Client: How does the starting design, a 94-residue minibinder, sit on its target, a calcium-binding protein?

Target: MTERDEEREERIKMEIIVDAYTQDEQAMGWHIYLEEMMDFPFEVRCIDEQEVSPLEEGETVRVIGKPSSEPSLRQQFVTIEWNDREFGVPLSQLEPVEASADTEQAVADWHYWLER

Starting design: DEIEKLKELRESVEEMLEEAKDEVDEELYEFYLKEFEEALDYVFSKIKEVEELGLDDEENRKLYKKYKRAYRYVLLKQLLRIFRYKRELLELKQ

Predicted structure:
């Protein structure tokens, strides 16, 4: 169980999903926040293998953006570059490798939200 | 131009809302229009205010980015709520 972080709770409540009544409003708030705060491109490491993604645990790849729409209300996807190809993969399986402070905050906020 | 992109987005959303106008309850439509327009105008004025203060300052750039996010969020939330109401009304008629 993830320990409660009051600063992160306040940011989520007051900046990311403010006045969101429904799951789709929450997903939209997260999409806008993550898209704006992540400084593309940046390197990530896969920390969790998922069936919807070809990434293997430990693999490093480059995130180059975010898709314009999300395939799920419960997941946020990013676009990666791998072997001259581009795919959408879940942000939930990724951890930044020496990214900007804004990028690390945004990704950490998303992981925190998923684990509460 | 970031300001022009926000204006274009607002115009696009207004066109979509206008297309939905006759398909939803008039009183609820007017309520959402009024409440959201006031919020949008306020946030837009804050964006312009920060821009005038100068974006060469890092704290001003952070505020500018924050207000732009808020503007997009309010605008698209307005659209989501009107179309959600429209969908629920159609389901009740079936």
């Amino acid at each position: 169980m993830t320990e409660r972080d009051e600063e992160r709770e306040e940011r989520i409540k007051m900046e990311i999903i403010v006045d969101a009544y429904t799951q789709d409003e929450q997903a939209m708030g997260w999409h806008i926040y993550l898209e704006e705060m992540m400084d593309f491109p940046f390197e990530v490491r896969c920390i969790d293998e998922q069936e919807v993604s070809p990434l293997e645990e430990g693999e490093t790849v480059r995130v180059i953006g975010k898709p314009s729409s999300e395939p799920s209300l419960r997941q946020q996807f990013v676009t990666i570059e791998w072997n001259d190809r581009e795919f959408g993969v879940p942000l939930s399986q990724l951890e930044p490798v020496e990214a900007s402070a804004d990028t690390e905050q945004a990704v950490a906020d998303w992981h925190y939200w998923l684990e509460r | 131009d970031e300001i022009e992109k926000l204006k274009e987005l607002r115009e696009s959303v207004e066109e979509m809302l206008e297309e939905a106008k006759d398909e939803v309850d008039e009183e609820l439509y007017e309520f959402y229009l009024k409440e959201f327009e006031e919020a949008l105008d306020y946030v837009f004025s804050k964006i312009k205010e920060v821009e005038e203060l100068g974006l060469d300052d890092e704290e001003n750039r952070k505020l500018y980015k924050k207000y732009k996010r808020a503007y997009r969020y309010v605008l698209l939330k307005q659209l989501l709520r009107i179309f959600r109401y429209k969908r629920e009304l159609l389901e009740l008629k079936q």

Consultant: The structures and outcomes here are all computed, with no experimental check. The binder lays its third helix across a largely helical, acidic site. In the middle, binder Y73, L76 and L80 cover a nonpolar patch around target M28. Lysines and arginines along the helix meet the target's acidic side chains and the backbone of its V18–D19 loop. This design is our first template, and a swap carries forward only if it improves on the template.

Client: The first step is K66L. Binder K66 rests against target E15 and forms a salt bridge with it. Can you summarise the consequence for binding?

Consultant: Reduced binding is predicted, and the binder can't be placed reliably. Leucine has no charge to offer E15, which may be why.

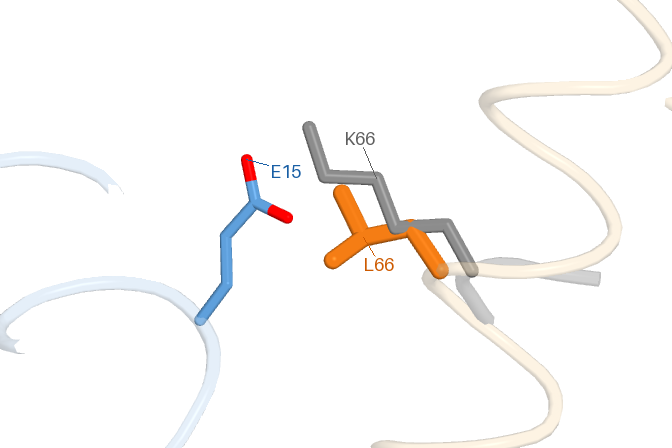
K66L beside target E15, with the old side chain gray, the new one orange and target residues blue. Dashes in these pictures mark polar contacts in a single prediction; the text follows the consensus of the predictions, so the two can differ.

Client: Binder L80 lies against target E25 and M28. Would L80T hurt how the binder sticks?

Consultant: Yes, it's predicted to hurt badly, leaving the binding arrangement uncertain. Threonine is shorter and more polar, so it probably covers M28 poorly.

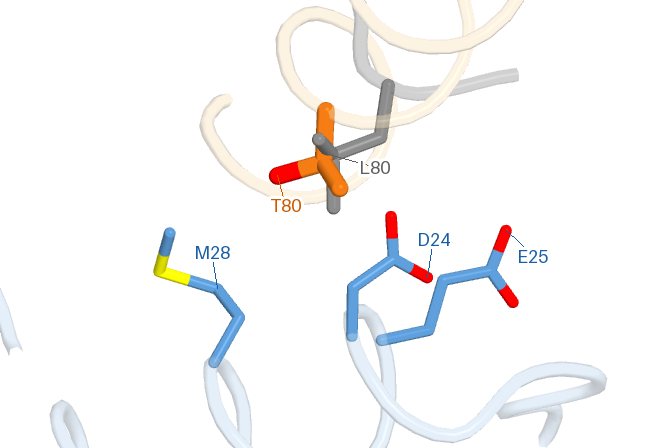
L80T with target D24, E25 and M28.

Client: Binder K65 forms a salt bridge with target D102. What consequence does K65F have?

Consultant: Predicted binding becomes weaker. There's no trustworthy pose to inspect, but a neutral ring can't replace that charge pair. We still have the starting template.

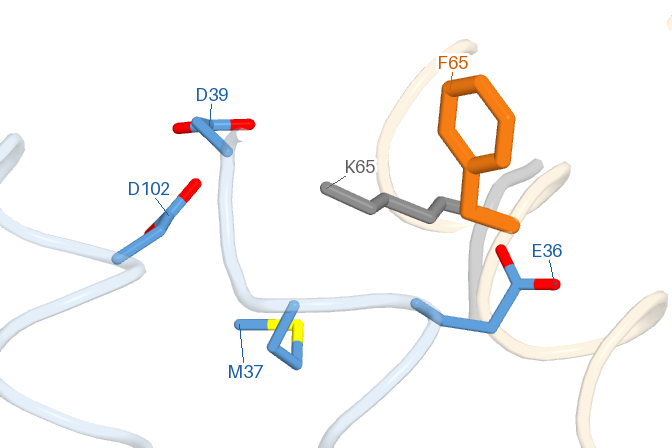
K65F with target E36, M37, D39 and D102.

Client: Binder R69 pairs with target E15 and leans on I32, Y33 and E36. How would you sum up R69I?

Consultant: Greatly enhanced binding is predicted, so this becomes the template. I69 gives up the E15 salt bridge, keeps I32, Y33 and E36, and adds M37. Binder K65 now also pairs with target D39, and binder K68 with target E36, while K66 lies less snugly against E15 but keeps its bridge. A nonpolar side chain probably suits the greasy surface of I32, Y33 and M37 better than a charge that is costly to strip of water.

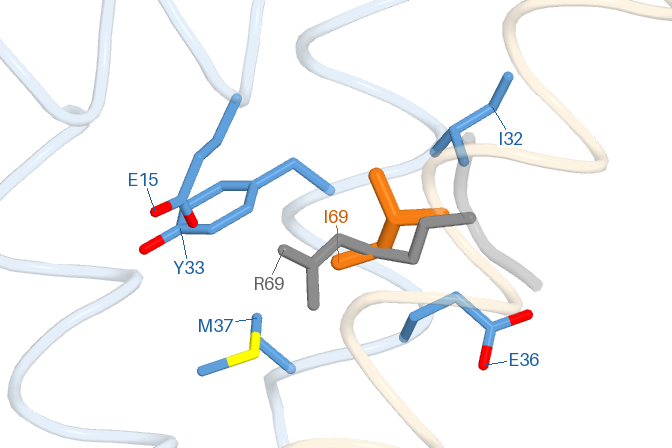
R69I with target E15, I32, Y33, E36 and M37.

Client: In this template, binder K68 touches target E36 and pairs with its charge. Would K68E hurt?

Consultant: Yes, a large loss is predicted, with no dependable placement of the binder. Reversing the charge likely turns attraction to E36 into repulsion.

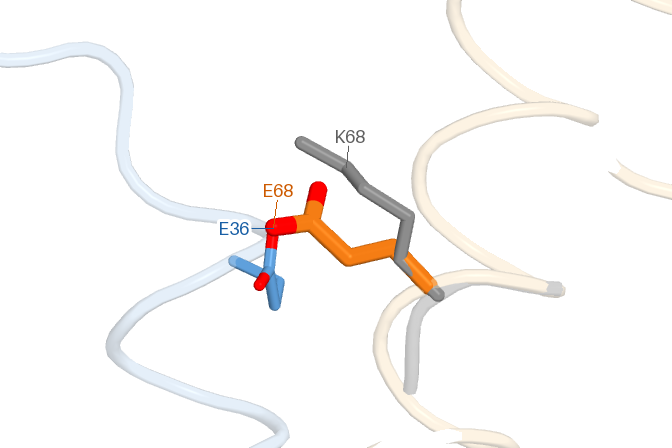
K68E near target E36, with the variant laid onto the earlier design's pose.

Client: Binder Y73 touches target I17, V18, M28, G29 and I32, and hydrogen-bonds to the V18 backbone. What does Y73G do?

Consultant: Predicted binding becomes much weaker, and where the binder sits is unclear. Losing the ring presumably leaves a hole in the centre of the interface, and glycine also tends to destabilise helices.

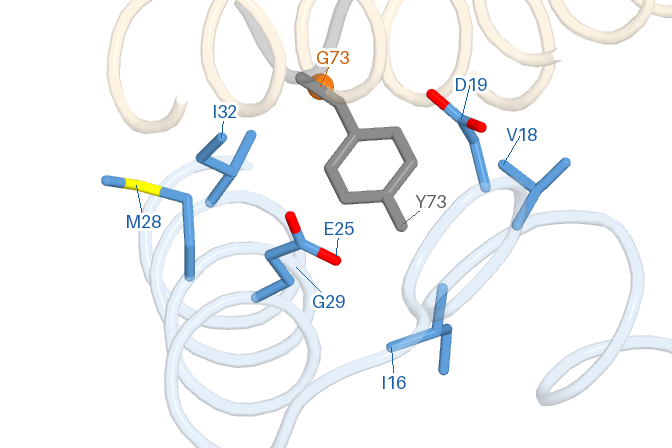
Y73G among target residues including V18, M28, G29 and I32.

Client: Binder R81 hydrogen-bonds to the backbone of target D19, lies against Y21 and E25, and forms a salt bridge with E25. What's the verdict on R81Q?

Consultant: Reduced binding is expected. Q81 makes no lasting contact. Binder Y73 also loses target I17 and M28, and binder K77 loses target E25. Glutamine can hydrogen-bond, but it seems to lack the reach and charge needed here.

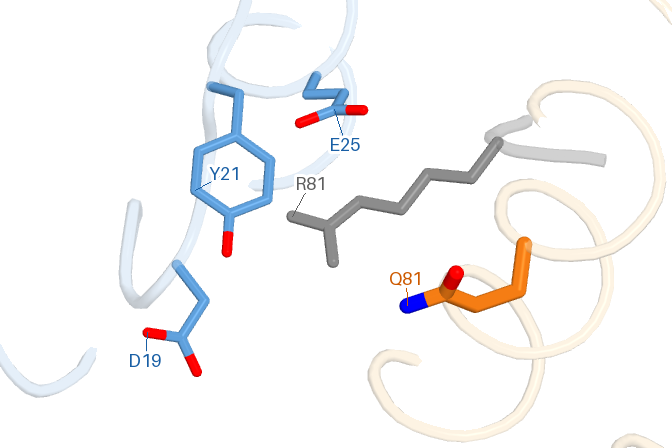
R81Q with target D19, Y21 and E25.

Client: Binder L80 now touches target D24 as well as E25 and M28. Would L80R hurt?

Consultant: Yes, it's predicted to hurt a lot. R80 touches E25 and hydrogen-bonds to its backbone, but leaves D24 and M28, and the binder shifts. Binder K66 loses its bridge to E15, Y73 loses I17, and K77 loses its bond to the V18 backbone. Despite the nearby acids, this position apparently needs to cover the methionine.

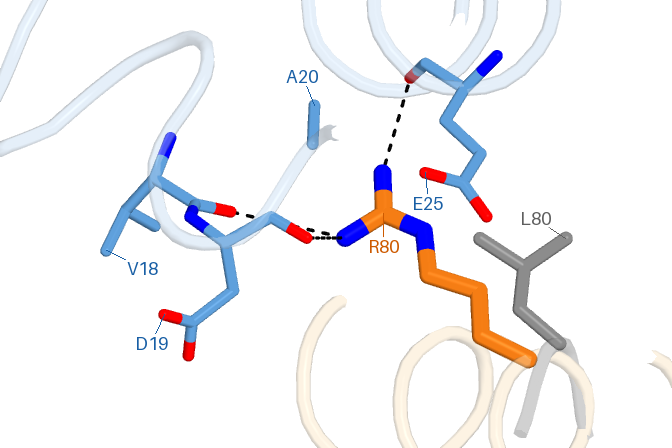
L80R with target V18, D19, A20 and E25, the old binder laid onto the new pose.

Client: Binder I69 sits against target I32, Y33, E36 and M37. What consequence does I69F have?

Consultant: Essentially none; predicted binding is about unchanged. F69 keeps I32, Y33 and E36 and trades M37 for E15 and I16, while binder K62 reaches target D102. The site seems to accept either nonpolar shape. The template keeps isoleucine.

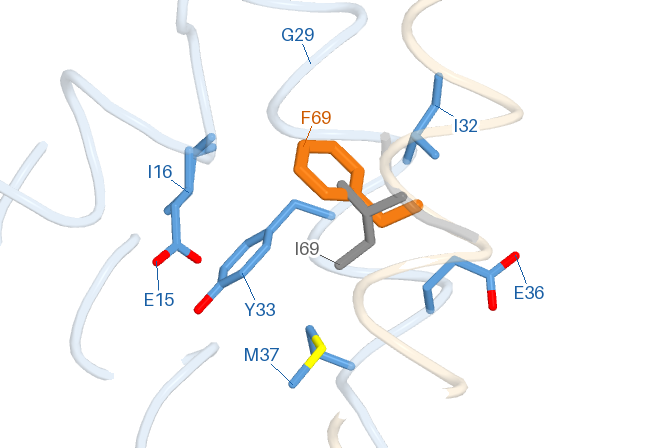
I69F among target residues including E15, I16, I32, Y33, E36 and M37.

Client: Back to binder R81, which holds target D19, Y21 and E25. Can you summarise R81L?

Consultant: Reduced binding is predicted. L81 finds no stable partner. Binder K65 picks up target E36, but Y73 and K77 lose the same contacts as with glutamine. Leucine can form neither the hydrogen bond nor the salt bridge, which likely matters.

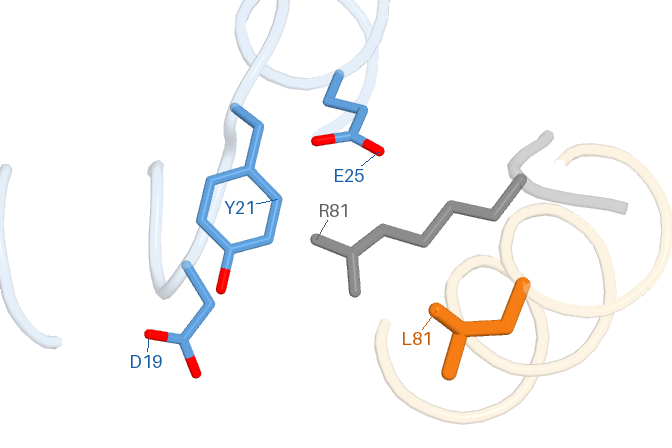
R81L with target D19, Y21 and E25.

Client: Would K66R hurt, given binder K66's salt bridge to target E15?

Consultant: No, likely no real effect on predicted binding. R66 keeps the bridge, though binder Y73 loses target I17. Alongside the earlier leucine swap, this suggests the positive charge is what counts. Lysine stays in the template.

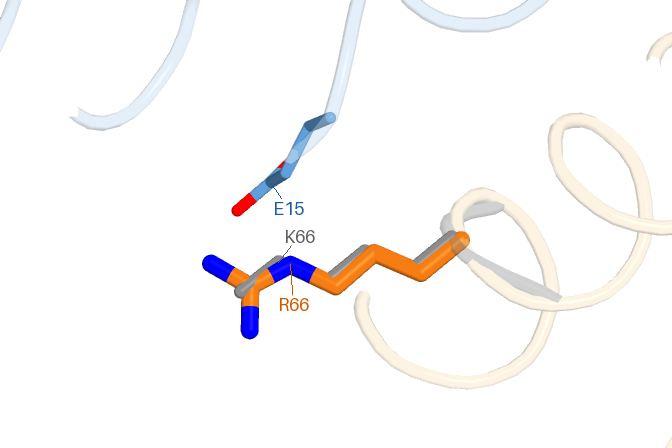
K66R beside target E15.

Client: What follows from R81F, a ring in place of the arginine touching target D19, Y21 and E25?

Consultant: Binding is expected to weaken. One might imagine stacking with Y21, but F81 doesn't settle against the target, and the same Y73 and K77 contacts go again. Bulk evidently can't stand in for arginine's polar tip.

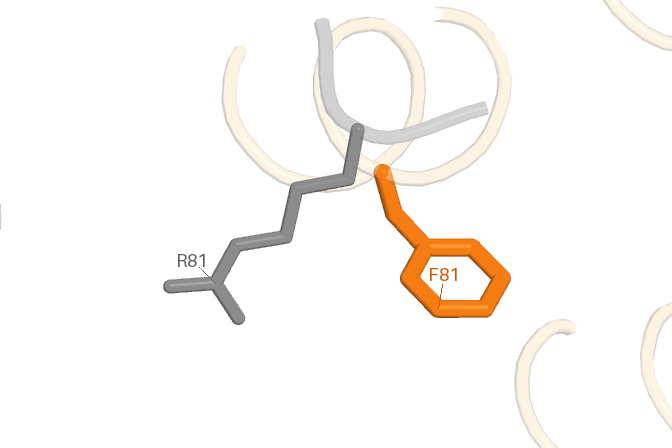
R81F with the old binder laid onto the new pose and no target residue near enough to draw.

Client: And how would you sum up L80F, where the binder's leucine meets target D24, E25 and M28?

Consultant: Reduced binding is predicted. F80 touches the same residues, binder K77 gains a salt bridge to target D19, and binder Y73 loses target I17. Those contacts don't clearly explain the drop, though the ring may fit less well than leucine.

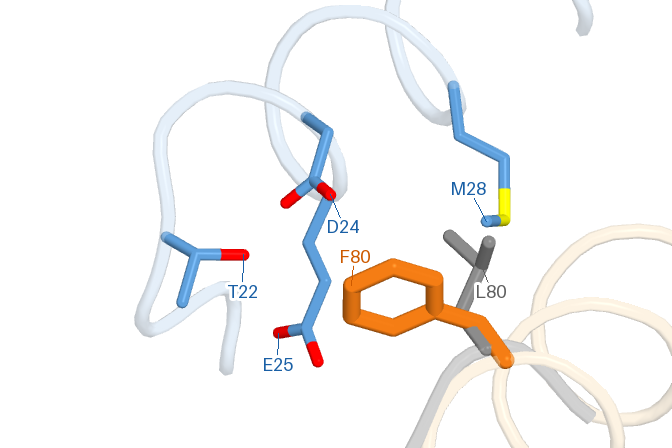
L80F with target T22, D24, E25 and M28.

Client: Would R81V hurt, replacing the binder arginine that spans target D19, Y21 and E25?

Consultant: Yes, severely, by the prediction. V81 has no consistent contact. Binder Y73 loses I17, K77 loses M28, and R84 loses its hydrogen bond to target T22. Valine is probably too short, and its branching is unfavourable in a helix.

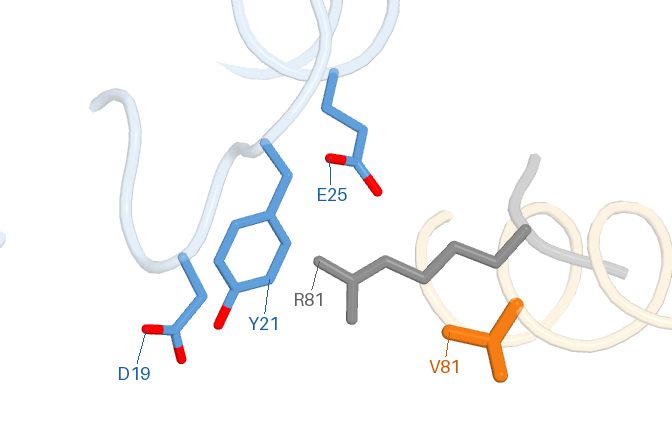
R81V with target D19, Y21 and E25.

Client: What consequence does R81K have for that same link to target D19, Y21 and E25?

Consultant: Predicted binding becomes much weaker. Though still positive, K81 keeps no firm hold on the target, and binder Y73 loses I17. Since every replacement loses these contacts, arginine's long reach and branched tip are probably needed to hold D19 and E25 together. Why lysine fares worse than leucine isn't clear from the contacts.

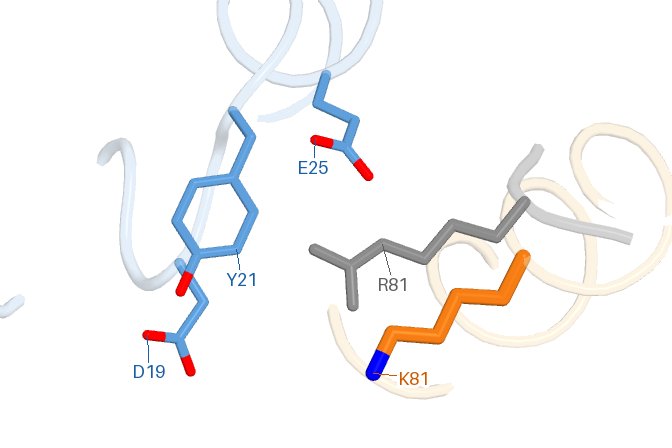
R81K with target D19, Y21 and E25.

Client: Binder R72 rests on target I32 and E36 and forms salt bridges with E35 and E36. What's the summary for R72Y?

Consultant: Sharply reduced binding is predicted. Y72 still touches I32 and E36, but the salt bridges vanish, suggesting that charge does much of the work here. The template still carries only R69I.

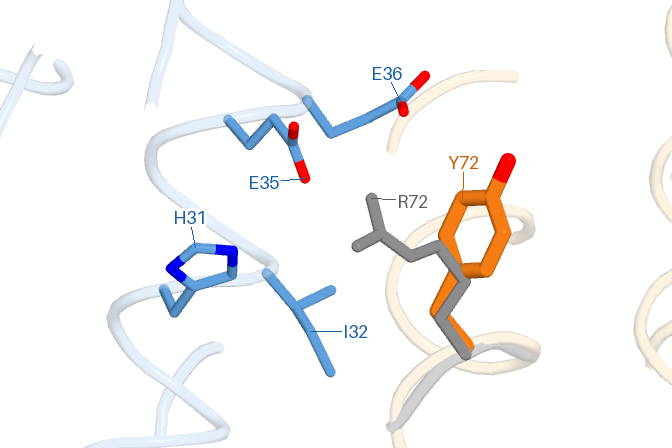
R72Y with target H31, I32, E35 and E36.

Client: Binder L76 touches target M28. Would L76M hurt?

Consultant: No, it should help, according to the prediction, and it joins the template. M76 keeps M28 and also reaches I32. Binder Y73 gains contact with target E25 and moves its hydrogen bond from the V18 backbone to that of E25. Binder R84 settles against T22, while K77 leaves M28. The longer, flexible methionine probably fills the nonpolar patch more fully.

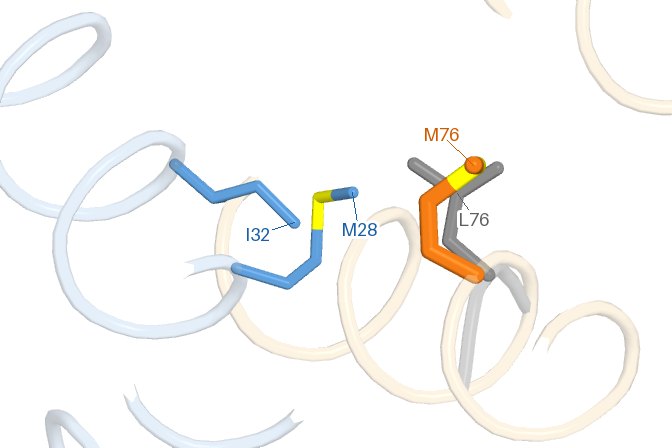
L76M with target M28 and I32.

Client: Which design comes out best overall?

Consultant: R69I/L76M, with a confidently modelled interface and far better predicted binding than the start.

Final design: DEIEKLKELRESVEEMLEEAKDEVDEELYEFYLKEFEEALDYVFSKIKEVEELGLDDEENRKLYKKYKIAYRYVLMKQLLRIFRYKRELLELKQ

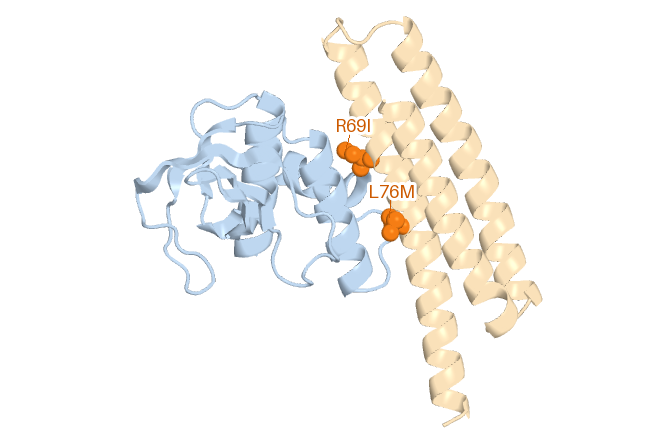
The whole final complex, with the target pale blue, the binder pale orange and the side chains changed from the start as orange spheres.

Client: So what does this target want from a binder?

Consultant: The predictions favor a helix with a nonpolar centre flanked by positive charges. In that centre, binder position 69 suits isoleucine or phenylalanine against target I32 and Y33, and 73 suits a large side chain like tyrosine beside V18, M28 and I32. Methionine is preferred at 76, spanning M28 and I32, and leucine at 80, over M28.

Around it, they favor binder K65 for target D39 and D102, lysine or arginine at 66 for E15, K68 for E36, R72 for E35 and E36, and specifically arginine at 81 for D19 and E25. Binder K77 and R84 also grip the V18 to E25 stretch, though neither is varied here.

By these predictions, avoid neutralising or reversing the tested flanking charges, putting arginine at 69 or 80, hollowing out 73, making 80 smaller or bulkier, or assuming lysine can replace R81.